Side-chain swaps in a nanobody against an ABM domain-containing protein

The target is an ABM domain-containing protein: MILIVVKFTVRPEYRDEWLSLVDEFTRATRDEPGNLFFEWSVSVDNPREFVLVEGFADREAGDAHVNSQHFRAAMDTMAGAIETTPQIISTEAPNKGWSAMGELSPR

The starting nanobody, numbered sequentially along its chain, is: QLQLVESGGGLVQAGGSLRLSCTASGSASAMGWFRQGPGKEREFVAVIYWGSGSTYYVDSVKGRFTISRDNAKNTLYLQMNSLKSEDTAVYYCAADEFFLGEPDYWGKGTRVTVSS

This is the structural model for those sequences.
């Protein structure tokens, strides 16, 4: 599995619009056969910091993602709305996606 | 393991041009150039995505530098035009499977000196 985590600091004027700006990118990525998950979160410590957690099945799936038209379109769209260059961790993991944490069950 | 070998560095006068080459022993999705000026940290210059041909540049080189590829020779190029003294650096070819944030593979570098 290819695991990618990206931190975006969005300009103040785009904070409320960010999820709408990236909606097409999100939906198109989730439609890729090799995408396992693609999930946005907002930092509790900074409401302009959006964290993206992505999983791709293998290197071929990751390659298809970064070479896609929706990736290029997203890069162009995001450049106008971010305050700083995003920070990224990209790694290959032995995992195959999310696993149940069986030690913790809801009551 | 991917091997990267740069060539084409040298001494050039300001306003001049130079073309760097990087021959790769294999492929990666993100291939590009970094540079390190005297007493400075290594900085991103340009990247090409090998599949799509999409290119991205640091703002200071836009319109002056062109990154390109030759798939048949497995070779990456950086055409540097309108060179300035601030472009003086060791230029490194770099590659990564997806993103050039921290490239997995580095060449040894080729020196470019721009004289006034």
């Amino acid at each position: 599995m290819i695991l990618i985590v990206v931190k975006f600091t969005v300009r103040p004027e785009y904070r409320d619009e960010w999820l709408s700006l990236v909606d097409e990118f999100t939906r198109a990525t989730r439609d890729e056969p090799g995408n396992l998950f693609f999930e946005w979160s907002v930092s509790v410590d900074n409401p302009r910091e959006f964290v993206l957690v992505e999983g791709f099945a293998d290197r071929e799936a990751g390659d298809a993602h970064v070479n896609s038209q929706h990736f290029r379109a997203a890069m162009d769209t995001m450049a106008g709305a971010i305050e700083t260059t995003p920070q990224i961790i990209s790694t290959e993991a032995p995992n195959k996606g999310w696993s149940a944490m069986g030690e913790l069950s809801p009551r | 393991q991917l091997q990267l070998v740069e060539s084409g560095g040298g001494l050039v006068q300001a306003g001049g041009s130079l073309r760097l080459s990087c021959t790769a022993s294999g492929s990666a999705s993100a291939m590009g150039w970094f540079r390190q000026g005297p007493g400075k940290e290594r900085e991103f210059v340009a990247v090409i995505y090998w599949g799509s041909g999409s290119t991205y540049y640091v703002d200071s080189v836009k319109g002056r530098f062109t990154i390109s590829r030759d798939n048949a020779k497995n070779t990456l190029y950086l055409q540097m035009n309108s060179l300035k003294s601030e472009d003086t650096a060791v230029y490194y070819c770099a590659a990564d499977e997806f993103f050039l944030g921290e490239p997995d593979y580095w060449g040894k570098g080729t020196r470019v000196t721009v004289s006034s």

Every structure and every change in binding described here is a prediction, and none has been measured.

What happens if we swap the nanobody's Ser54 to Ala and Leu100 to Phe, when Ser54 hydrogen-bonds to the target's Arg72 and Leu100 has no steady partner? Predicted affinity is lower, and no reliable pose emerges. Losing the serine hydroxyl may be the cost, but the two swaps cannot be separated here.

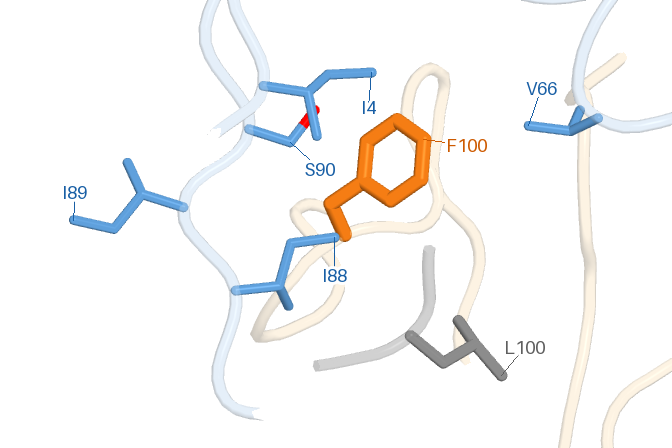
Leu100 to Phe is laid onto the earlier pose, with the old side chain gray, the new one orange, and target Ile4, Val66, Ile88, Ile89 and Ser90 blue. Dashes in these pictures mark polar contacts in a single prediction; the text counts only contacts that most of the models share.

What about Ser54 to Glu, beside target Arg72, together with Tyr56 to Phe, where the tyrosine rests on target Met75? This design ranks worse than the start and cannot be placed with confidence. Glutamate could in principle pair with arginine, but both swaps remove a hydroxyl, and either loss might matter.

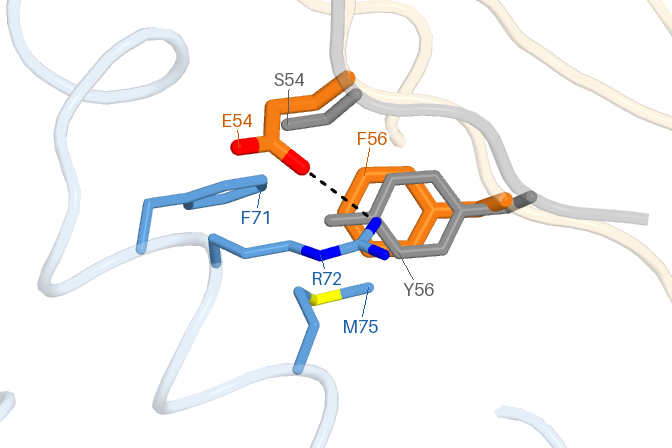
Tyr56 to Phe and Ser54 to Glu appear with target Phe71, Arg72 and Met75.

The binder's Tyr49 lies against target Val66 and Phe71. How does Tyr49 to Asn fare? It scores below the start, with no dependable pose. A small polar amide is probably a poor partner for those greasy side chains.

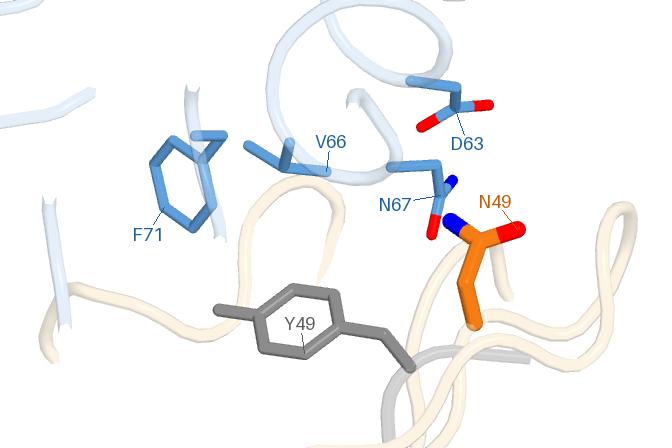
Tyr49 to Asn is shown with target Asp63, Val66, Asn67 and Phe71.

Suppose we swap that same Tyr49 to Leu, along with the unengaged Leu100 to Phe? Predicted affinity is far higher, and this design becomes the running best. Leu49 sits against target Val66 and Asn67, while Phe100 covers target Ile4, Gly62 and Val66. Glycine has no side chain, so it plausibly leaves room for a flat ring to settle against the helix.

The pose also shifts. Target Arg72 gains a backbone hydrogen bond with binder Thr55 and packing from Tyr56, but loses its hydrogen bond to Ser54. The binder's Ser29 lets go of target Asp63, its Phe98 leaves target Ile2, and its Glu97 comes near the like charge of Asp63. A better hydrophobic fit may outweigh these costs, though neither swap can take the credit alone.

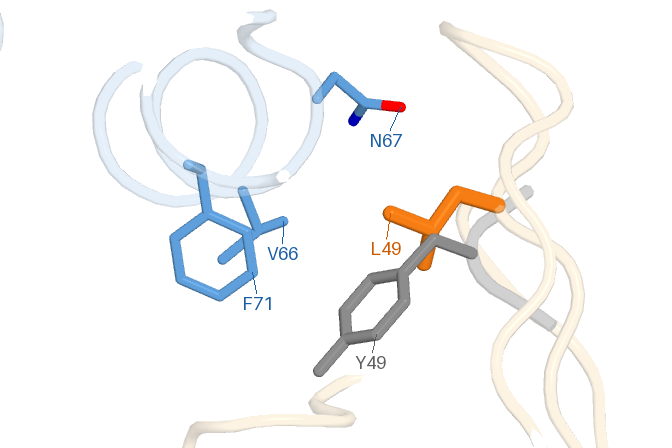
Tyr49 to Leu is shown with target Val66, Asn67 and Phe71.

With Leu49 and Phe100 carried forward, Ser54 only grazes target Arg72. What does Ser54 to Ala do by itself? The design comes out far behind in the prediction and has no trustworthy pose. So faint a contact does not explain this, although the hydroxyl may help shape its own loop.

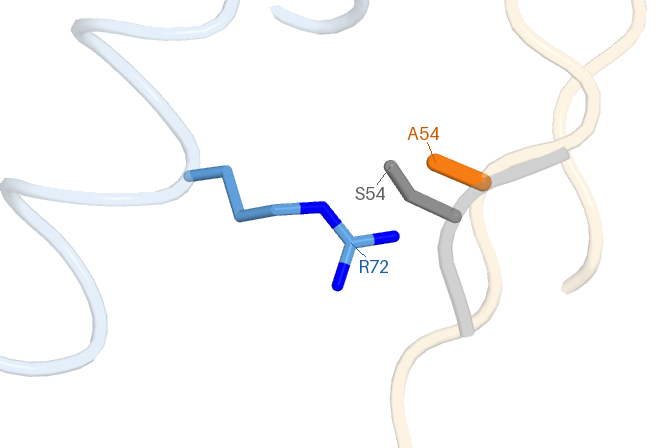
Ser54 to Ala appears beside target Arg72.

The binder's Gly51 brushes target Asn67, and its Phe100 covers target Ile4, Gly62 and Val66. What follows from Gly51 to Gln with Phe100 to Asn? The pair is expected to hurt badly, and the binder's placement becomes uncertain. Taking an aromatic ring off a hydrophobic patch is a likely cause, but the glutamine could contribute.

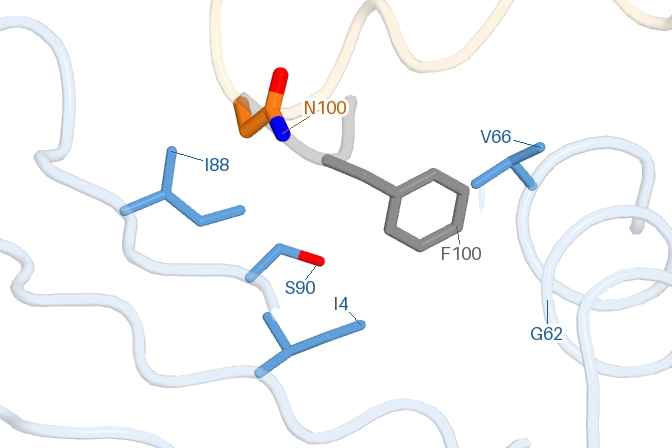
Phe100 to Asn is laid onto the earlier pose near target Ile4, Gly62, Val66, Ile88 and Ser90.

Tyr56 now leans on both Arg72 and Met75 of the target. What would you expect of Tyr56 to Arg? It ranks far worse than the running best, with no convincing pose. The swap removes a ring and would bring a positive charge toward Arg72, and both are plausibly unfavorable.

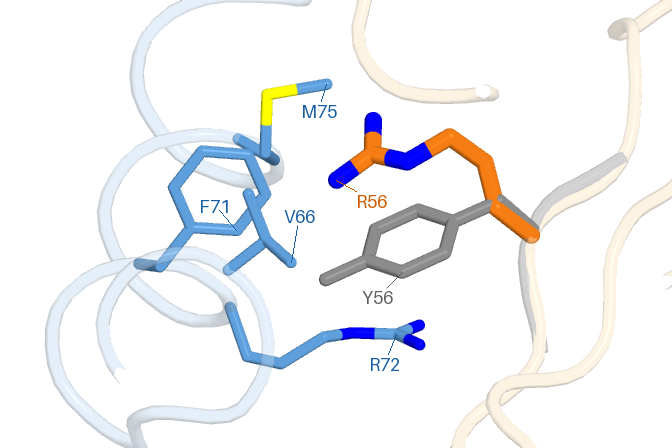
Tyr56 to Arg is laid onto the earlier pose near target Val66, Phe71, Arg72 and Met75.

And Tyr56 to Ile, which offers those same target residues an uncharged side chain? Predicted affinity is again far lower, and the pose is unresolved. Hydrophobicity alone seems insufficient, perhaps because a short, branched side chain lacks the ring's reach and flat face.

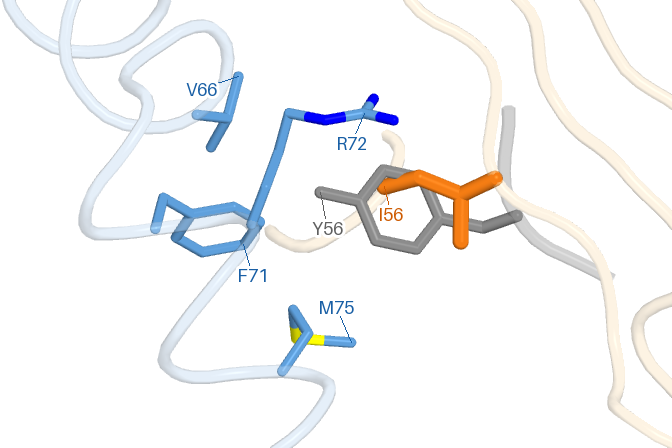
Tyr56 to Ile is shown with target Val66, Phe71, Arg72 and Met75.

What if Tyr56 to Glu, next to target Arg72 and Met75, accompanies Phe100 to Asn on the patch around target Val66? The design scores far below the running best and finds no clear placement. Any attraction between glutamate and arginine presumably fails to repay the loss of both rings.

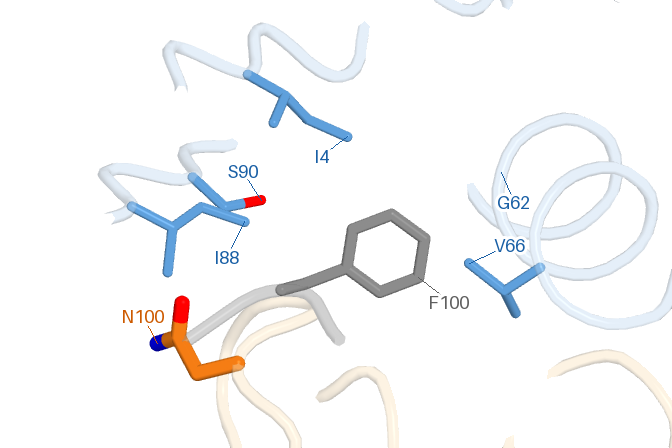
Phe100 to Asn appears with target Ile4, Gly62, Val66, Ile88 and Ser90.

The binder's Leu49 touches target Val66 and Asn67, and its Glu97 forms a salt bridge with target Arg59. How do Leu49 to Ile and Glu97 to Pro do together? They come out far behind in the prediction. Ile49 keeps Asn67 but loses Val66, and Pro97 has no lasting contact. Binder Asp104 loses its own salt bridge to Arg59, although Ser29 regains its hydrogen bond to target Asp63. Either the altered branching or proline's constraint on the loop could be responsible.

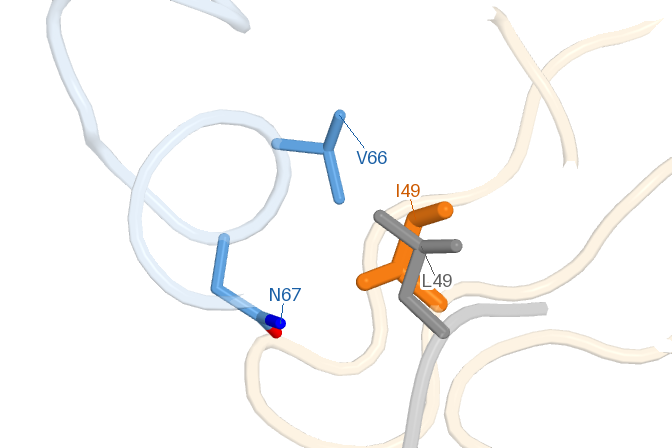
Leu49 to Ile is shown with target Val66 and Asn67.

Now pair Leu49 to Ile with Phe99 to Tyr, where the phenylalanine nestles against target Val66, Phe71 and Met75. Which way does it go? Predicted affinity is far lower, with no reliable pose. A hydroxyl may be costly to bury among those nonpolar residues, but Ile49 is also a suspect.

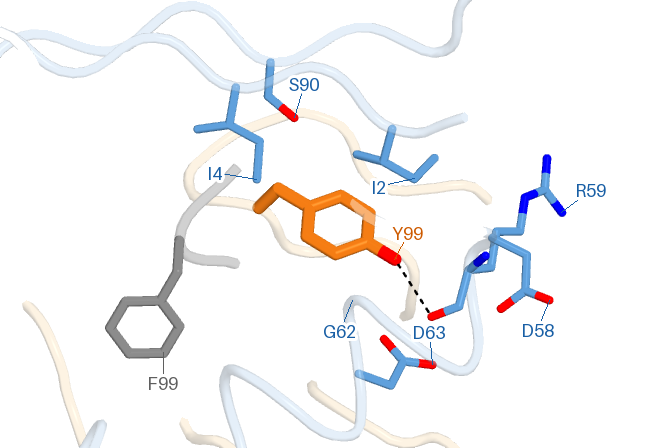
Phe99 to Tyr appears with target Ile2, Ile4, Asp58, Arg59, Gly62, Asp63 and Ser90.

Phe98 makes no steady contact with the target in the running best. Does Phe98 to Met matter? It is expected to hurt greatly, and the complex can no longer be modelled with confidence. The contacts offer no explanation, though the ring might brace the loop carrying Phe99 and Phe100.

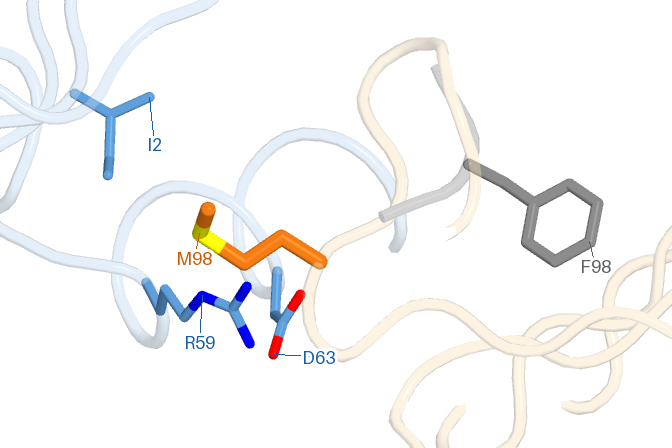
Phe98 to Met is laid onto the earlier pose near target Ile2, Arg59 and Asp63.

What if Phe98 to Met comes with Glu97 to Lys, replacing a glutamate that pairs with target Arg59 and lies near target Asp63? This design ranks far worse than the running best. Met98 reaches target Ile2, while Lys97 sits close to the positive Arg59. Repulsion or the missing ring could account for the result.

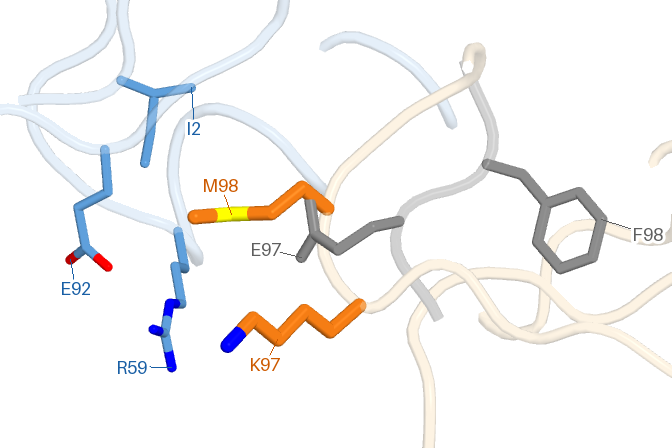
Glu97 to Lys and Phe98 to Met are shown with target Ile2, Arg59 and Glu92.

The binder's Ser52 fits against target Asn67 and makes both backbone and side-chain hydrogen bonds with it. How does Ser52 to Gln compare? It scores far below the running best. Gln52 hardly reaches Asn67, and target Arg59 loses its packing with binder Glu97 and its salt bridge with Asp104. Glutamine is probably too long to reproduce serine's close geometry.

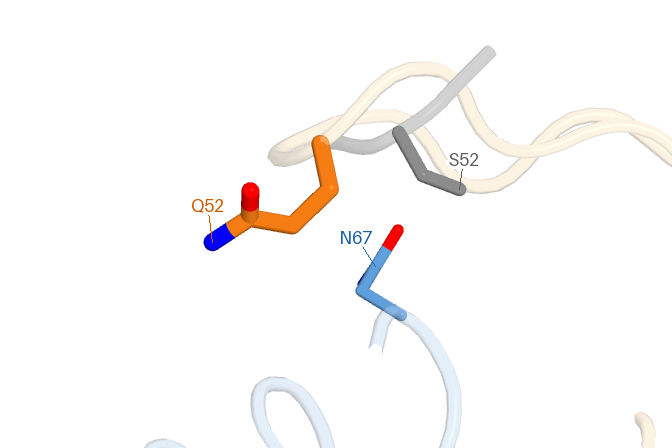
Ser52 to Gln appears beside target Asn67.

What does Glu97 to Lys do alone, given the glutamate's salt bridge to target Arg59 and its nearness to target Asp63? Predicted affinity is higher, and Lys97 joins Leu49 and Phe100 in the running best. The lysine only skims Arg59. Removing a negative charge near Asp63 may be worth more than the lost bridge, especially as binder Asp104 still pairs with Arg59. This also points to Phe98 to Met as the liability when the two were combined.

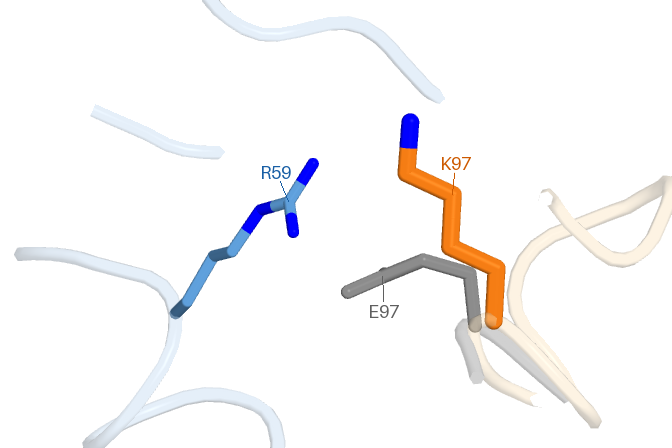
Glu97 to Lys appears beside target Arg59.

Gly51 has only a glancing contact with target Asn67. What comes of Gly51 to Glu? Predicted affinity is about the same, so the running best keeps its glycine. Glu51 does rest against Asn67, but the added contact may merely offset the cost of confining a flexible, charged side chain.

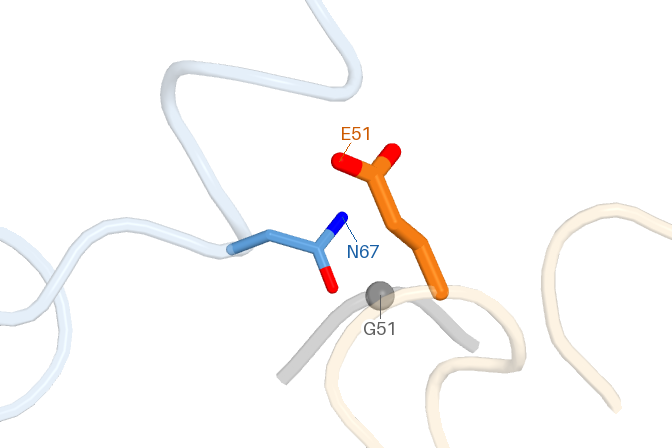
Gly51 to Glu is shown with target Asn67.

How about Leu49 to Arg, where the leucine lies on target Val66 and Asn67? The design falls far behind in the prediction, with no settled pose. A long, charged side chain probably suits the nonpolar surface of Val66 much less well than leucine does.

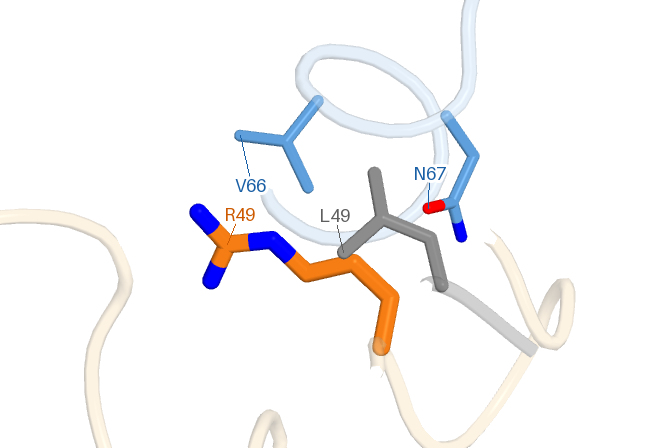
Leu49 to Arg is shown with target Val66 and Asn67.

And Ser54 to Arg, where the serine just reaches target Arg72? It ranks far worse, and its placement is uncertain. Bulk or repulsion from Arg72 may contribute, but alanine also scores poorly here, so losing serine itself may be the common cause.

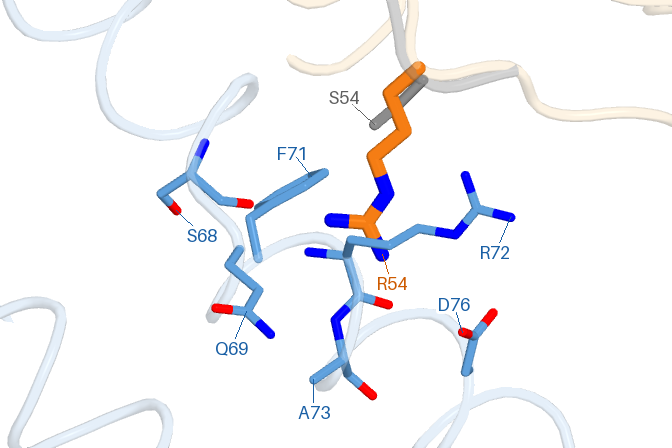
Ser54 to Arg is laid onto the earlier pose near target Ser68, Gln69, Phe71, Arg72, Ala73 and Asp76.

The best design overall carries Tyr49 to Leu, Glu97 to Lys and Leu100 to Phe. Its predicted affinity is far higher than that of the start, and its modelled interface is moderately confident. Its sequence is: QLQLVESGGGLVQAGGSLRLSCTASGSASAMGWFRQGPGKEREFVAVILWGSGSTYYVDSVKGRFTISRDNAKNTLYLQMNSLKSEDTAVYYCAADKFFFGEPDYWGKGTRVTVSS

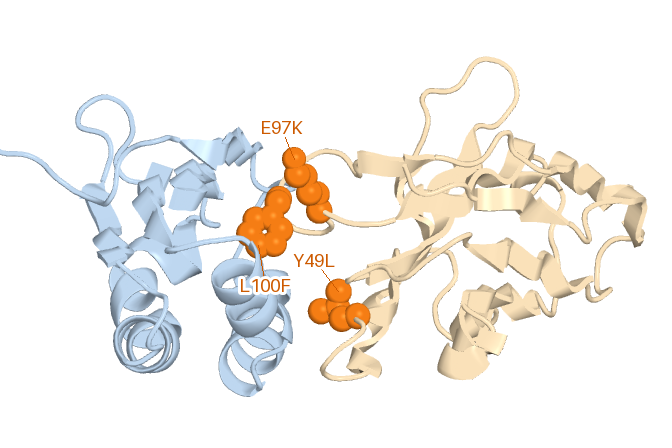
The whole final complex shows the target in pale blue and the binder in pale orange, with side chains that differ from the start as orange spheres.

So what does this target want from a binder? The predictions favor hydrophobic cover around target Val66, shared by three binder residues: Leu49, which also meets target Asn67, Phe99, which reaches target Phe71 and Met75, and Phe100, which lies over target Ile4 and Gly62. Beside these they favor the aromatic Tyr56 against target Arg72 and Met75. The binder's polar anchors are a small Ser52 hydrogen-bonded to target Asn67, a backbone hydrogen bond between Thr55 and target Arg72, and Asp104 paired with target Arg59. At binder position 97, lysine is preferred to glutamate even at the price of a salt bridge.

The predictions also favor keeping the binder's Ser54 and Phe98, however little they touch the target, while position 51 accepts glutamate without gain. They argue against asparagine or arginine at 49, against lengthening Ser52 and against giving up the ring at 56. On the weaker evidence of paired swaps, they also discourage isoleucine at 49, proline at 97 and added polarity at 99 or 100.